# A nanobody against a DUF861 domain-containing protein

The binder covered a stretch of strands and an adjoining acidic loop on a DUF861 domain-containing protein from Pseudomonadota. All structures and changes in binding described here were computed, and none was checked by measurement.

Target: MAIENLKGAAAIPSDALEDRGTVDIPLSDPPCTLRGLTKAIVGRDDVQTGVWECSPGRFRRNNPHGEFMHFLSGECTFTSDEGEVLNIQGGDTLFFSPNTEGVWDVHTTVRKVYVLV

Starting nanobody: QVQLQESGGGLVQAGGSLRLSCAASGNISGIHTMGWYRQAPGKEREFVAGIYNGSYTFYADSVKGRFTISRDNAKNTVYLQMNSLKPEDTAVYYCAVKKRLGFDYYDSRLYWGQGTQVTVSS

A model of the two together, with the target as the first chain:
């Protein structure tokens, strides 16, 4: 089957998402915790999509890939190393070019769908 | 594919110390974070300490200043030095590692040890 369906992504109970532990580079205490699921696309080893959920706190982004993000819920702030500040809430859509570095500050638990390119 | 072997648990009086060890073996390529969680009877498992990329350490508030995490990269072993132990530190302590699987850095898998009991008497 060539179609991957993330049906009702905003409605998936948190306990149905996989526990992914803490963020990699926490800047706050306790560290943000992660839950998610991953969808591989048949025939596209260079693309990955899924659901990502993060608890409140601050952490440093260490993402080498380009990333399309659509936030389903929650509020957070991203501050790039170049000084750009984005205030983000549910309904917002972002595309990050590869190697966008910065700090996330998650104010309420956020959930997003994403595509890594 | 990743096996984790904890050791160093036991019974200790309040104010005492223990050192936990966790050796990782098997398919260890891609492990980027090692850490410790604990679970007391009737409670949910909670984060204790972690170490990212062999050098960046982070701690739960309840243990900060008393516990120290470190890693021996040559042995693929993480340690938890627990000082000034309190009865509320009594729990089963679990080693955990996060392994990045291929392309997707969001899809790091958690692997768990079997746990080691730490009991702190008053």
């Amino acid at each position: 089957m060539a179609i991957e369906n993330l049906k009702g992504a905003a409605a998936i109970p948190s306990d149905a998402l996989e526990d992914r532990g803490t963020v990699d580079i926490p800047l706050s205490d306790p560290p943000c915790t992660l839950r998610g699921l991953t969808k591989a696309i048949v025939g596209r080893d260079d693309v990955q999509t899924g659901v990502w959920e993060c608890s409140p706190g601050r952490f440093r982004r260490n993402n080498p890939h380009g990333e399309f993000m659509h936030f389903l819920s929650g509020e957070c702030t991203f501050t790039s190393d170049e000084g750009e500040v984005l205030n983000i809430q549910g309904g917002d859509t972002l595309f990050f070019s590869p190697n966008t570095e910065g700090v996330w500050d998650v104010h309420t638990t956020v959930r997003k769908v994403y595509v890594l390119v | 594919q990743v096996q984790l072997q904890e050791s160093g648990g036991g019974l200790v009086q309040a104010g005492g110390s223990l050192r936990l060890s966790c050796a990782a073996s098997g398919n260890i390529s891609g492990i980027h974070t090692m850490g410790w969680y604990r679970q007391a009877p009737g409670k949910e498992r909670e984060f204790v300490a972690g170490i990212y990329n062999g050098s960046y350490t982070f701690y739960a508030d309840s243990v900060k200043g008393r516990f120290t995490i470190s890693r021996d990269n040559a042995k693929n072993t993480v340690y938890l030095q627990m000082n000034s132990l309190k009865p509320e530190d009594t729990a089963v302590y679990y080693c955990a590692v996060k392994k990045r699987l291929g392309f997707d850095y969001y899809d790091s898998r958690l692997y768990w040890g079997q746990g080691t009991q730490v009991t702190v008497s008053s």

Residues are numbered sequentially along each chain, without an antibody numbering scheme, and belong to the binder unless marked as the target's. Each mutant was built on and compared with the baseline, the best design up to that point.

## The acidic loop and the strands under CDR3

Y52→K + Y105→K seemed to hurt predicted binding badly. In CDR2, K52 still lay against target D24 and I25, as the tyrosine had. In CDR3, Y105 had made no steady contact, and K105 only grazed target D24. Positive charge near an aspartate evidently was not enough, though the contacts did not explain so large a loss.

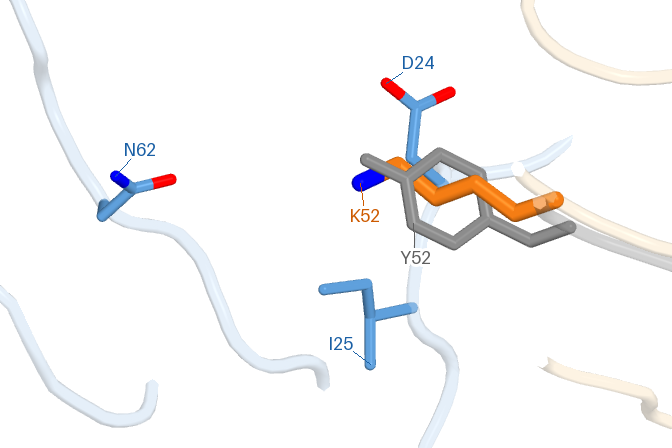
Y52→K near target D24 and I25, with the old side chain gray, the new one orange and target residues blue. Each close-up shows one of several predicted models, with close polar atoms joined by dashes; a bond that most other predictions lack is treated as absent in the text.

With K98→R + Y105→H applied, predicted binding was greatly reduced, and the mutant could not be placed reliably. K98 in CDR3 had hydrogen-bonded to the backbone of target R20 and T22 and formed a salt bridge with target D24. Arginine's broader tip may not fit that arrangement, although H105 could also have been responsible.

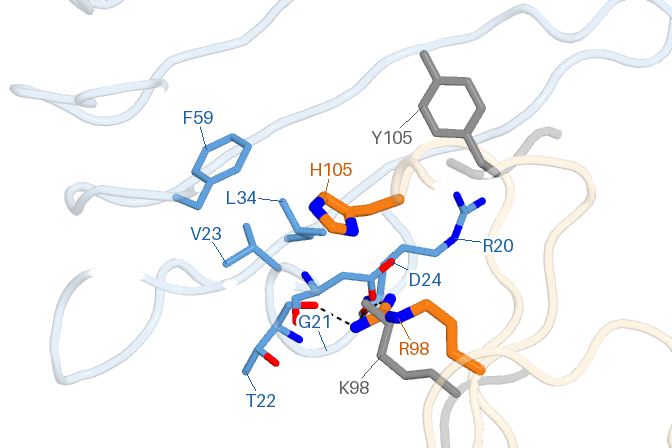
K98→R + Y105→H near target R20, T22 and D24.

Y52→R + Y106→F was judged far worse than the baseline in predicted binding, and its position was uncertain. Y106 in CDR3 had nestled among target W52, E67, K112, Y114 and L116, hydrogen-bonding to E67 and K112. Phenylalanine lacks the hydroxyl for those bonds, but the mutant also gave up the Y52 ring beside target D24 and I25.

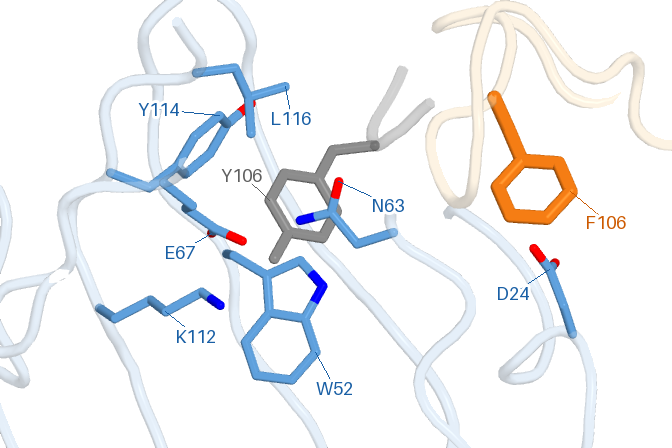
Y106→F, overlaid on the baseline pose, among target W52, E67, K112 and Y114.

Y56→G + Y106→F was classed as strongly affinity-reducing in the prediction, with no dependable binding arrangement. Besides removing the same hydroxyl, it stripped CDR2 of a side chain that had rested on target I25 and hydrogen-bonded to the backbone of target P26. Either loss could have mattered.

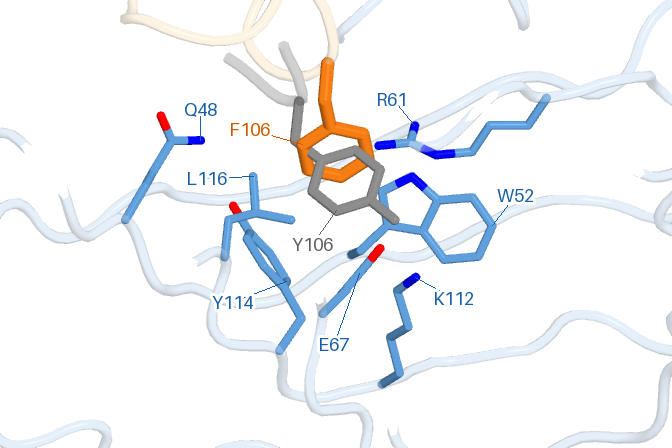
Y106→F near target W52, E67, K112 and Y114.

## The flanks of CDR3 and the CDR2 aromatics

When D104→T + L110→T was modeled, the complex was greatly destabilized and its geometry became unclear. These CDR3 residues had touched separate patches: D104 met target L116, and L110 covered target D19, R20 and G21. Threonine is short and branched near the backbone, so it may have lost reach or disturbed the loop.

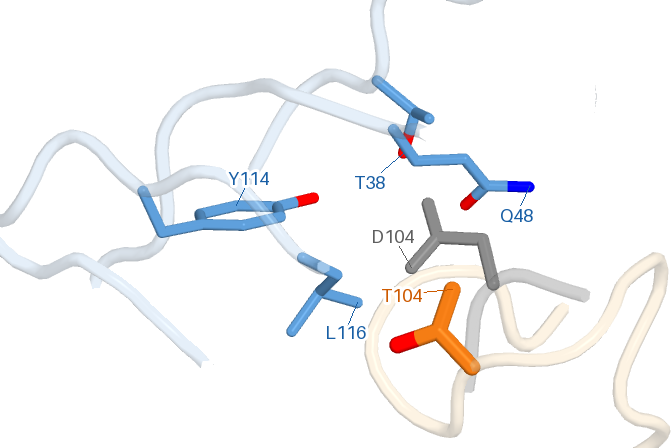
D104→T near target Q48, Y114 and L116.

Y56→W + S108→L seemed to do substantial harm to predicted binding. W56 kept neither the tyrosine's contact with target I25 nor its bond to target P26, suggesting that a larger ring was no substitute. In CDR3, L108 merely brushed target R20, as serine had, and D24. A new hydrogen bond from D104 to target Y114 did not compensate.

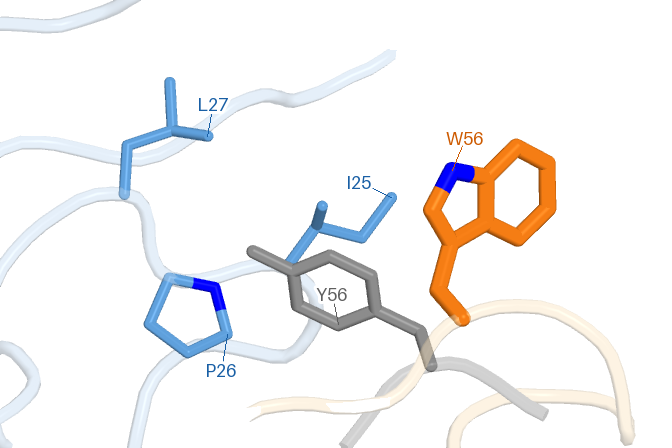
Y56→W near target I25, P26 and L27.

With F58→H + L110→P applied, binding was expected to be reduced. H58 in CDR2 retained the contact with target P26 and added a hydrogen bond to the backbone of target S28. P110 reached only target R20, where leucine had also covered D19 and G21, and the salt bridge from D107 to target R20 disappeared. Proline may have constrained CDR3 unfavorably.

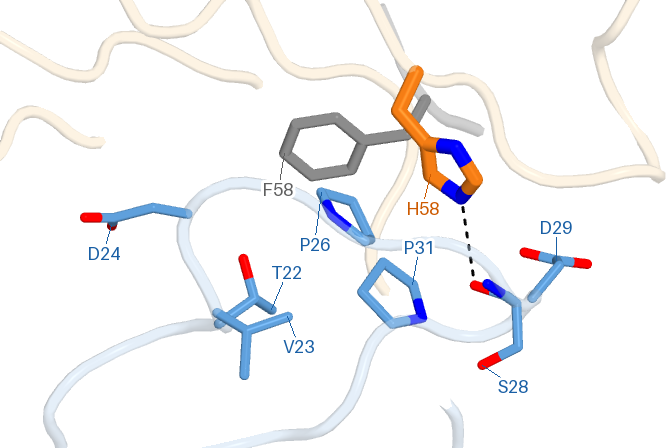
F58→H near target P26, S28 and P31.

D107→N was judged better than the baseline in predicted binding. This CDR3 residue gave up its salt bridge with target R20, but now hydrogen-bonded to target T38 and lay against target Q48 as well. A neutral amide, able to both donate and accept hydrogen bonds, plausibly suited these uncharged polar neighbors. N107 was carried forward.

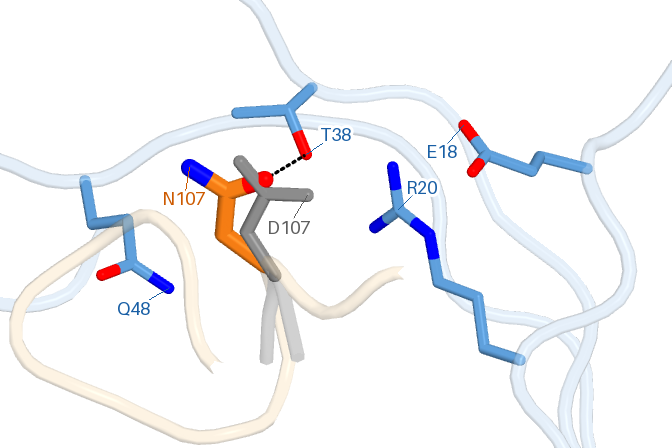
D107→N near target R20, T38 and Q48.

## The loop prolines and the center of CDR3

F58→L was classed as strongly affinity-reducing by computation, and the binder had no well-defined position. F58 had rested against target P26 and P31. Aromatic faces stack well on proline rings, and this lone substitution suggested that hydrophobicity alone was insufficient.

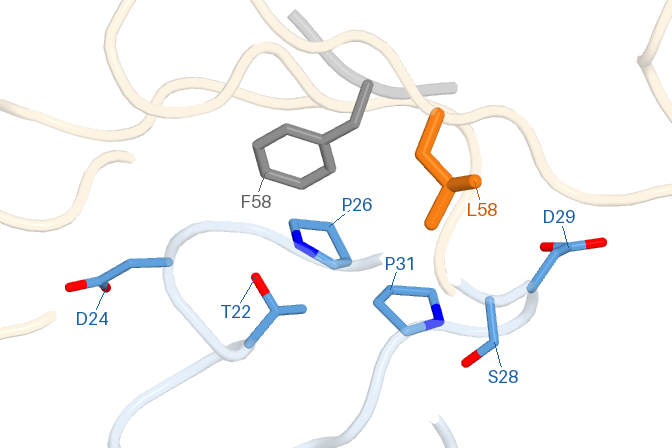
F58→L near target P26, D29 and P31.

When Y56→W + Y105→R was modeled, the complex was greatly destabilized. W56 touched target I25 but lacked the bond to target P26. Y105, which in this baseline lay against target D24, L34 and R61, gave way to an arginine that bonded to target D46, Q48 and H65 instead. F103 and D104 lost backbone bonds to target Q48, so the new contacts may have displaced useful ones.

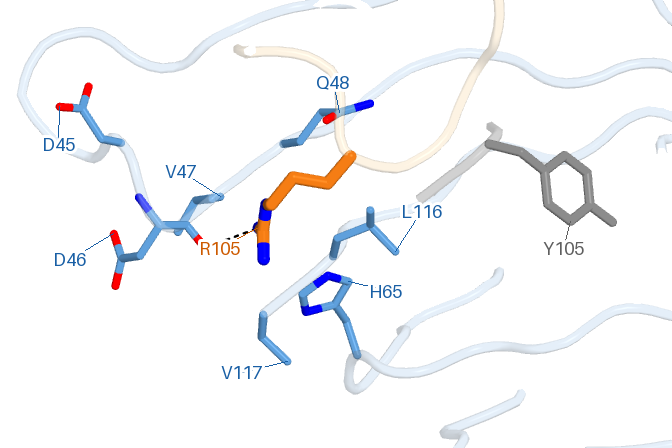
Y105→R near target D46, Q48 and H65, with the old binder overlaid on the new pose.

Y52→Q + F103→I seemed to hurt predicted binding severely, leaving the docking uncertain. F103 in CDR3 had spread across target D46, V47, Q48, H65 and L116, while Y52 had covered target D24 and I25. Both replacements removed a broad ring, and their effects could not be separated.

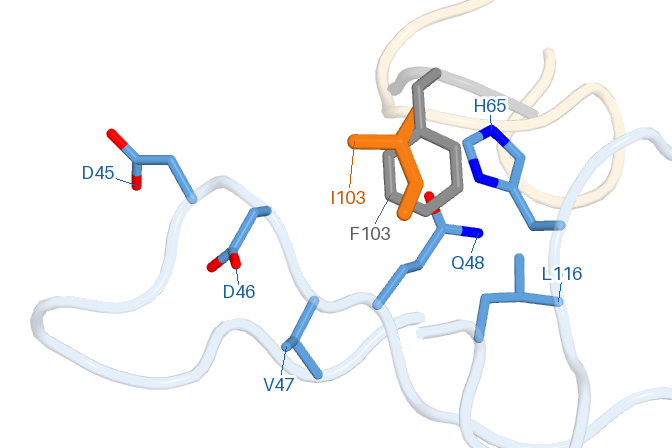
F103→I near target D46, V47, H65 and L116.

With Y105→D + R109→E applied, predicted binding was enhanced. D105 only grazed target D24, without tyrosine's contacts to target L34 and R61. E109, also in CDR3, lost arginine's salt bridge with target E18 and just brushed target R20. Meanwhile F58 extended over target L27, S28 and D29. Acidic side chains may have suited the nearby target arginines, but their direct contacts did not explain the gain. Both substitutions joined the baseline.

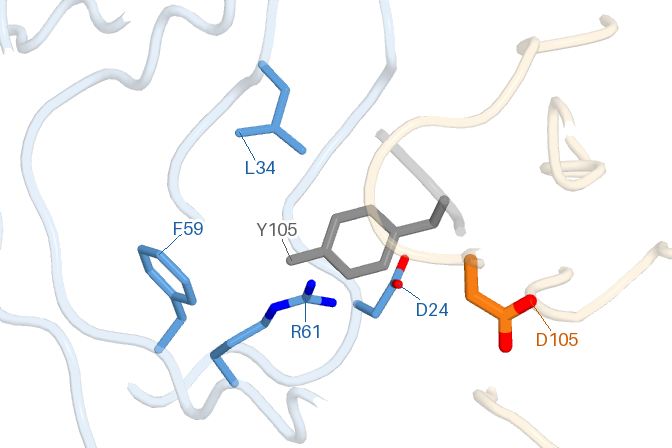
Y105→D near target D24, L34 and R61.

F58→L + D104→Q was judged far worse than the baseline in predicted binding and could not be positioned with confidence. D104 by now formed a salt bridge with target R61, which neutral glutamine cannot reproduce. However, F58→L had already been damaging alone, so the cost of Q104 remained unknown.

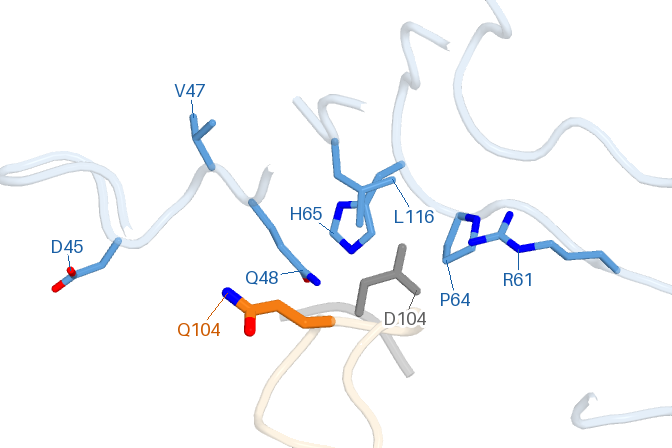
D104→Q near target Q48, R61 and L116.

Y106→F + N107→F was classed as strongly affinity-reducing in the prediction, with no trustworthy placement. In this baseline, Y106 lay against target W52 and R61, and N107 hydrogen-bonded to target Y114. Two phenylalanines removed side-chain hydrogen bonding from both positions, probably a poor match for this partly polar surface.

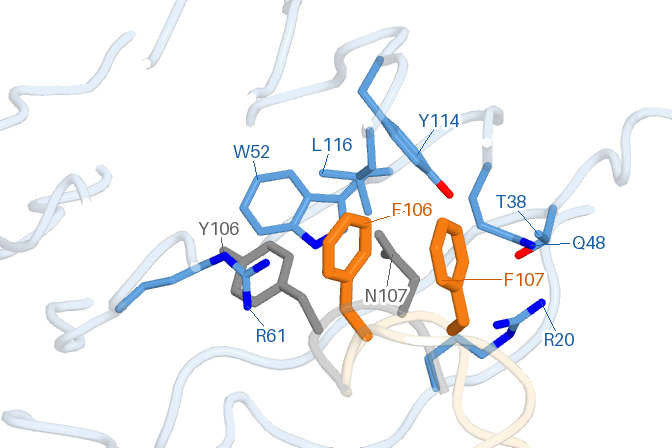
Y106→F + N107→F near target W52, R61 and Y114.

## Around target R20, D24 and Q48

When G102→S + S108→T was modeled, the stability of the complex was essentially unaffected. S102 in CDR3 hydrogen-bonded to target Q48, which glycine had scarcely reached. T108 lost serine's backbone bond to target R20 and only skimmed target E18 and R20. Gain and loss may have canceled, and neither substitution was kept.

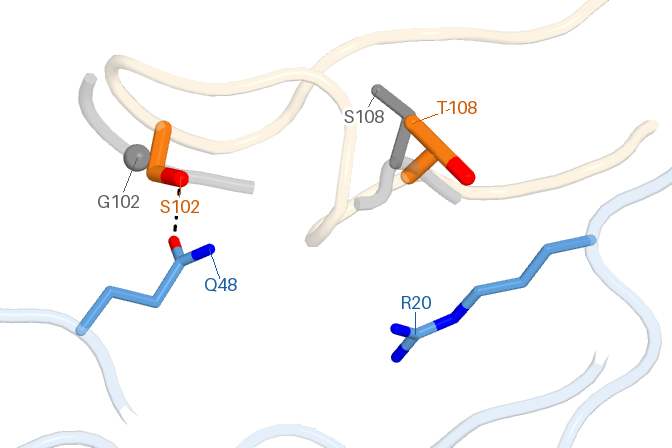
G102→S + S108→T near target R20 and Q48.

Y52→L + F58→I seemed to weaken predicted binding sharply, and no convincing arrangement emerged. The two rings had together covered target D24 through D29, plus P31. As with leucine alone at 58, aliphatic side chains probably offered too little flat surface for this loop.

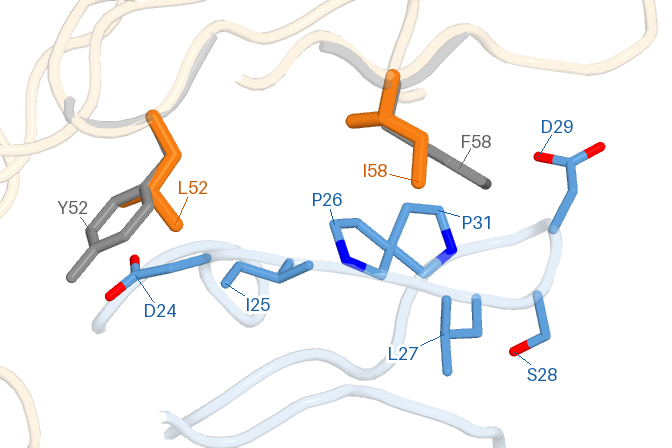
Y52→L + F58→I, overlaid on the baseline pose, near target D24, I25, P26 and P31.

With S108→Y applied, predicted binding was roughly maintained. Y108 preserved the backbone bond to target R20 and added a hydrogen bond to target D24, while T33 lost its own bond to that aspartate. D105 also gained a salt bridge with target R61. The position apparently had room for a ring without benefiting from it, and serine stayed.

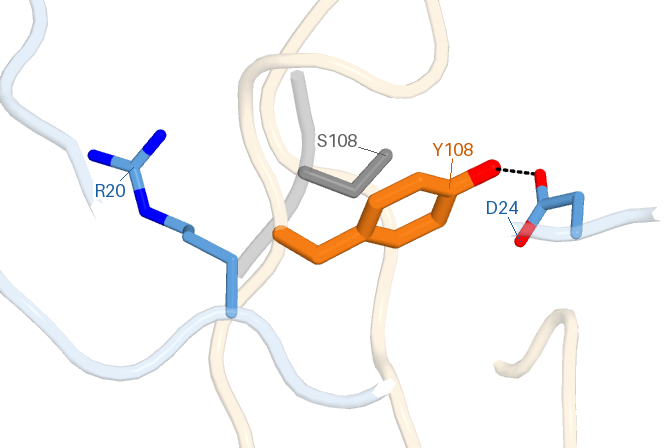
S108→Y near target R20 and D24.

F103→I + N107→Y was judged worse than the baseline in predicted binding. I103 kept contact with target D46, H65 and L116 but lost V47 and Q48. Y107, replacing the asparagine bonded to target Y114, entered the site Y106 had originally filled and bonded to target E67 and K112. F58 lost target L27, S28 and D29. The site seemed to welcome tyrosine, but perhaps at the cost of shifting the binder.

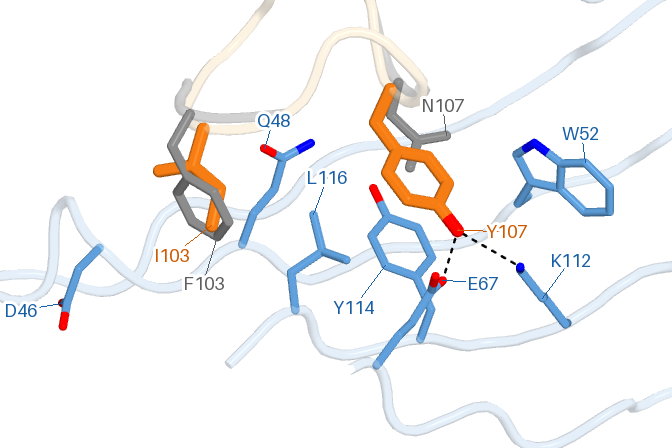
F103→I + N107→Y near target D46, Q48, E67 and K112.

H32→Y + N53→D was classed as affinity-enhancing in the prediction. In CDR1, Y32 settled against target D24, which histidine had hardly reached. Position 53 in CDR2 made no steady contact before or after. Y52 traded target I25 for P26 and a hydrogen bond to target T22, and framework F47 regained contact with T22. Closer packing around the loop may explain the gain, though neither substitution was tested alone. Both were kept.

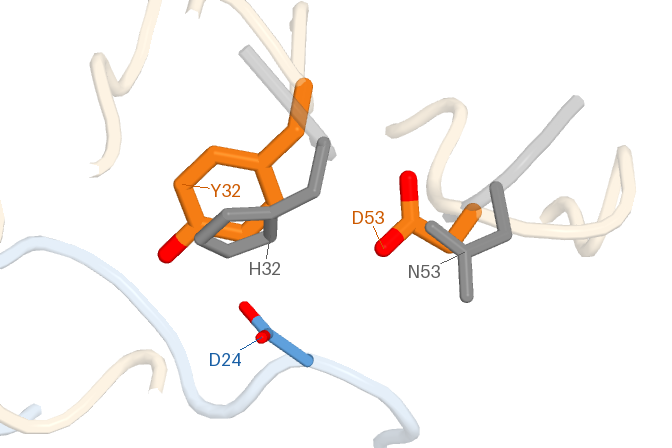
H32→Y + N53→D, shown with target D24.

## The resulting interface

The best design carried H32→Y + N53→D + Y105→D + D107→N + R109→E. It was predicted to bind far better than the starting nanobody, with a confidently modeled interface.

Final nanobody: QVQLQESGGGLVQAGGSLRLSCAASGNISGIYTMGWYRQAPGKEREFVAGIYDGSYTFYADSVKGRFTISRDNAKNTVYLQMNSLKPEDTAVYYCAVKKRLGFDDYNSELYWGQGTQVTVSS

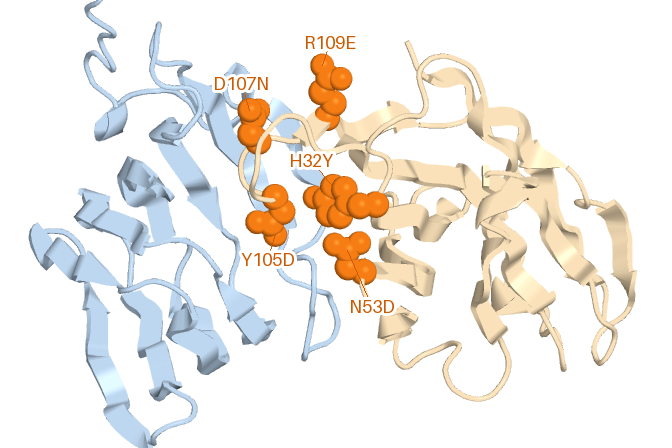
The final complex, with the target pale blue, the binder pale orange and the side chains that differ from the start as orange spheres.

## What the target wants

Along the target's T22–P31 loop, the predictions favored aromatic cover from Y32, F47, Y52, Y56 and F58, with K98 bonding to the target backbone and D24. The evidence was cleanest for F58, where leucine alone was very damaging.

Across the strands and neighboring loops, they favored F103 over target V47, H65 and L116, and Y106 beside target W52 and Y114, bonding to R61, E67 and K112. L110 covered target D19 through G21. A neutral amide at 107, next to target T38, was preferred to aspartate. Acidic D104 and D105 both paired with target R61 in the final model, while position 108 tolerated tyrosine as well as serine.

The predictions argued against aliphatic residues at 58. More tentatively, since these came only in pairs, they disfavored removing the rings at 52 and 103, replacing Y56, K98 or L110, dropping the Y106 hydroxyl, and putting bulky rings at 107. Despite the target's acidic loop, every mutant with lysine or arginine at 52 or 105 was predicted to bind far worse.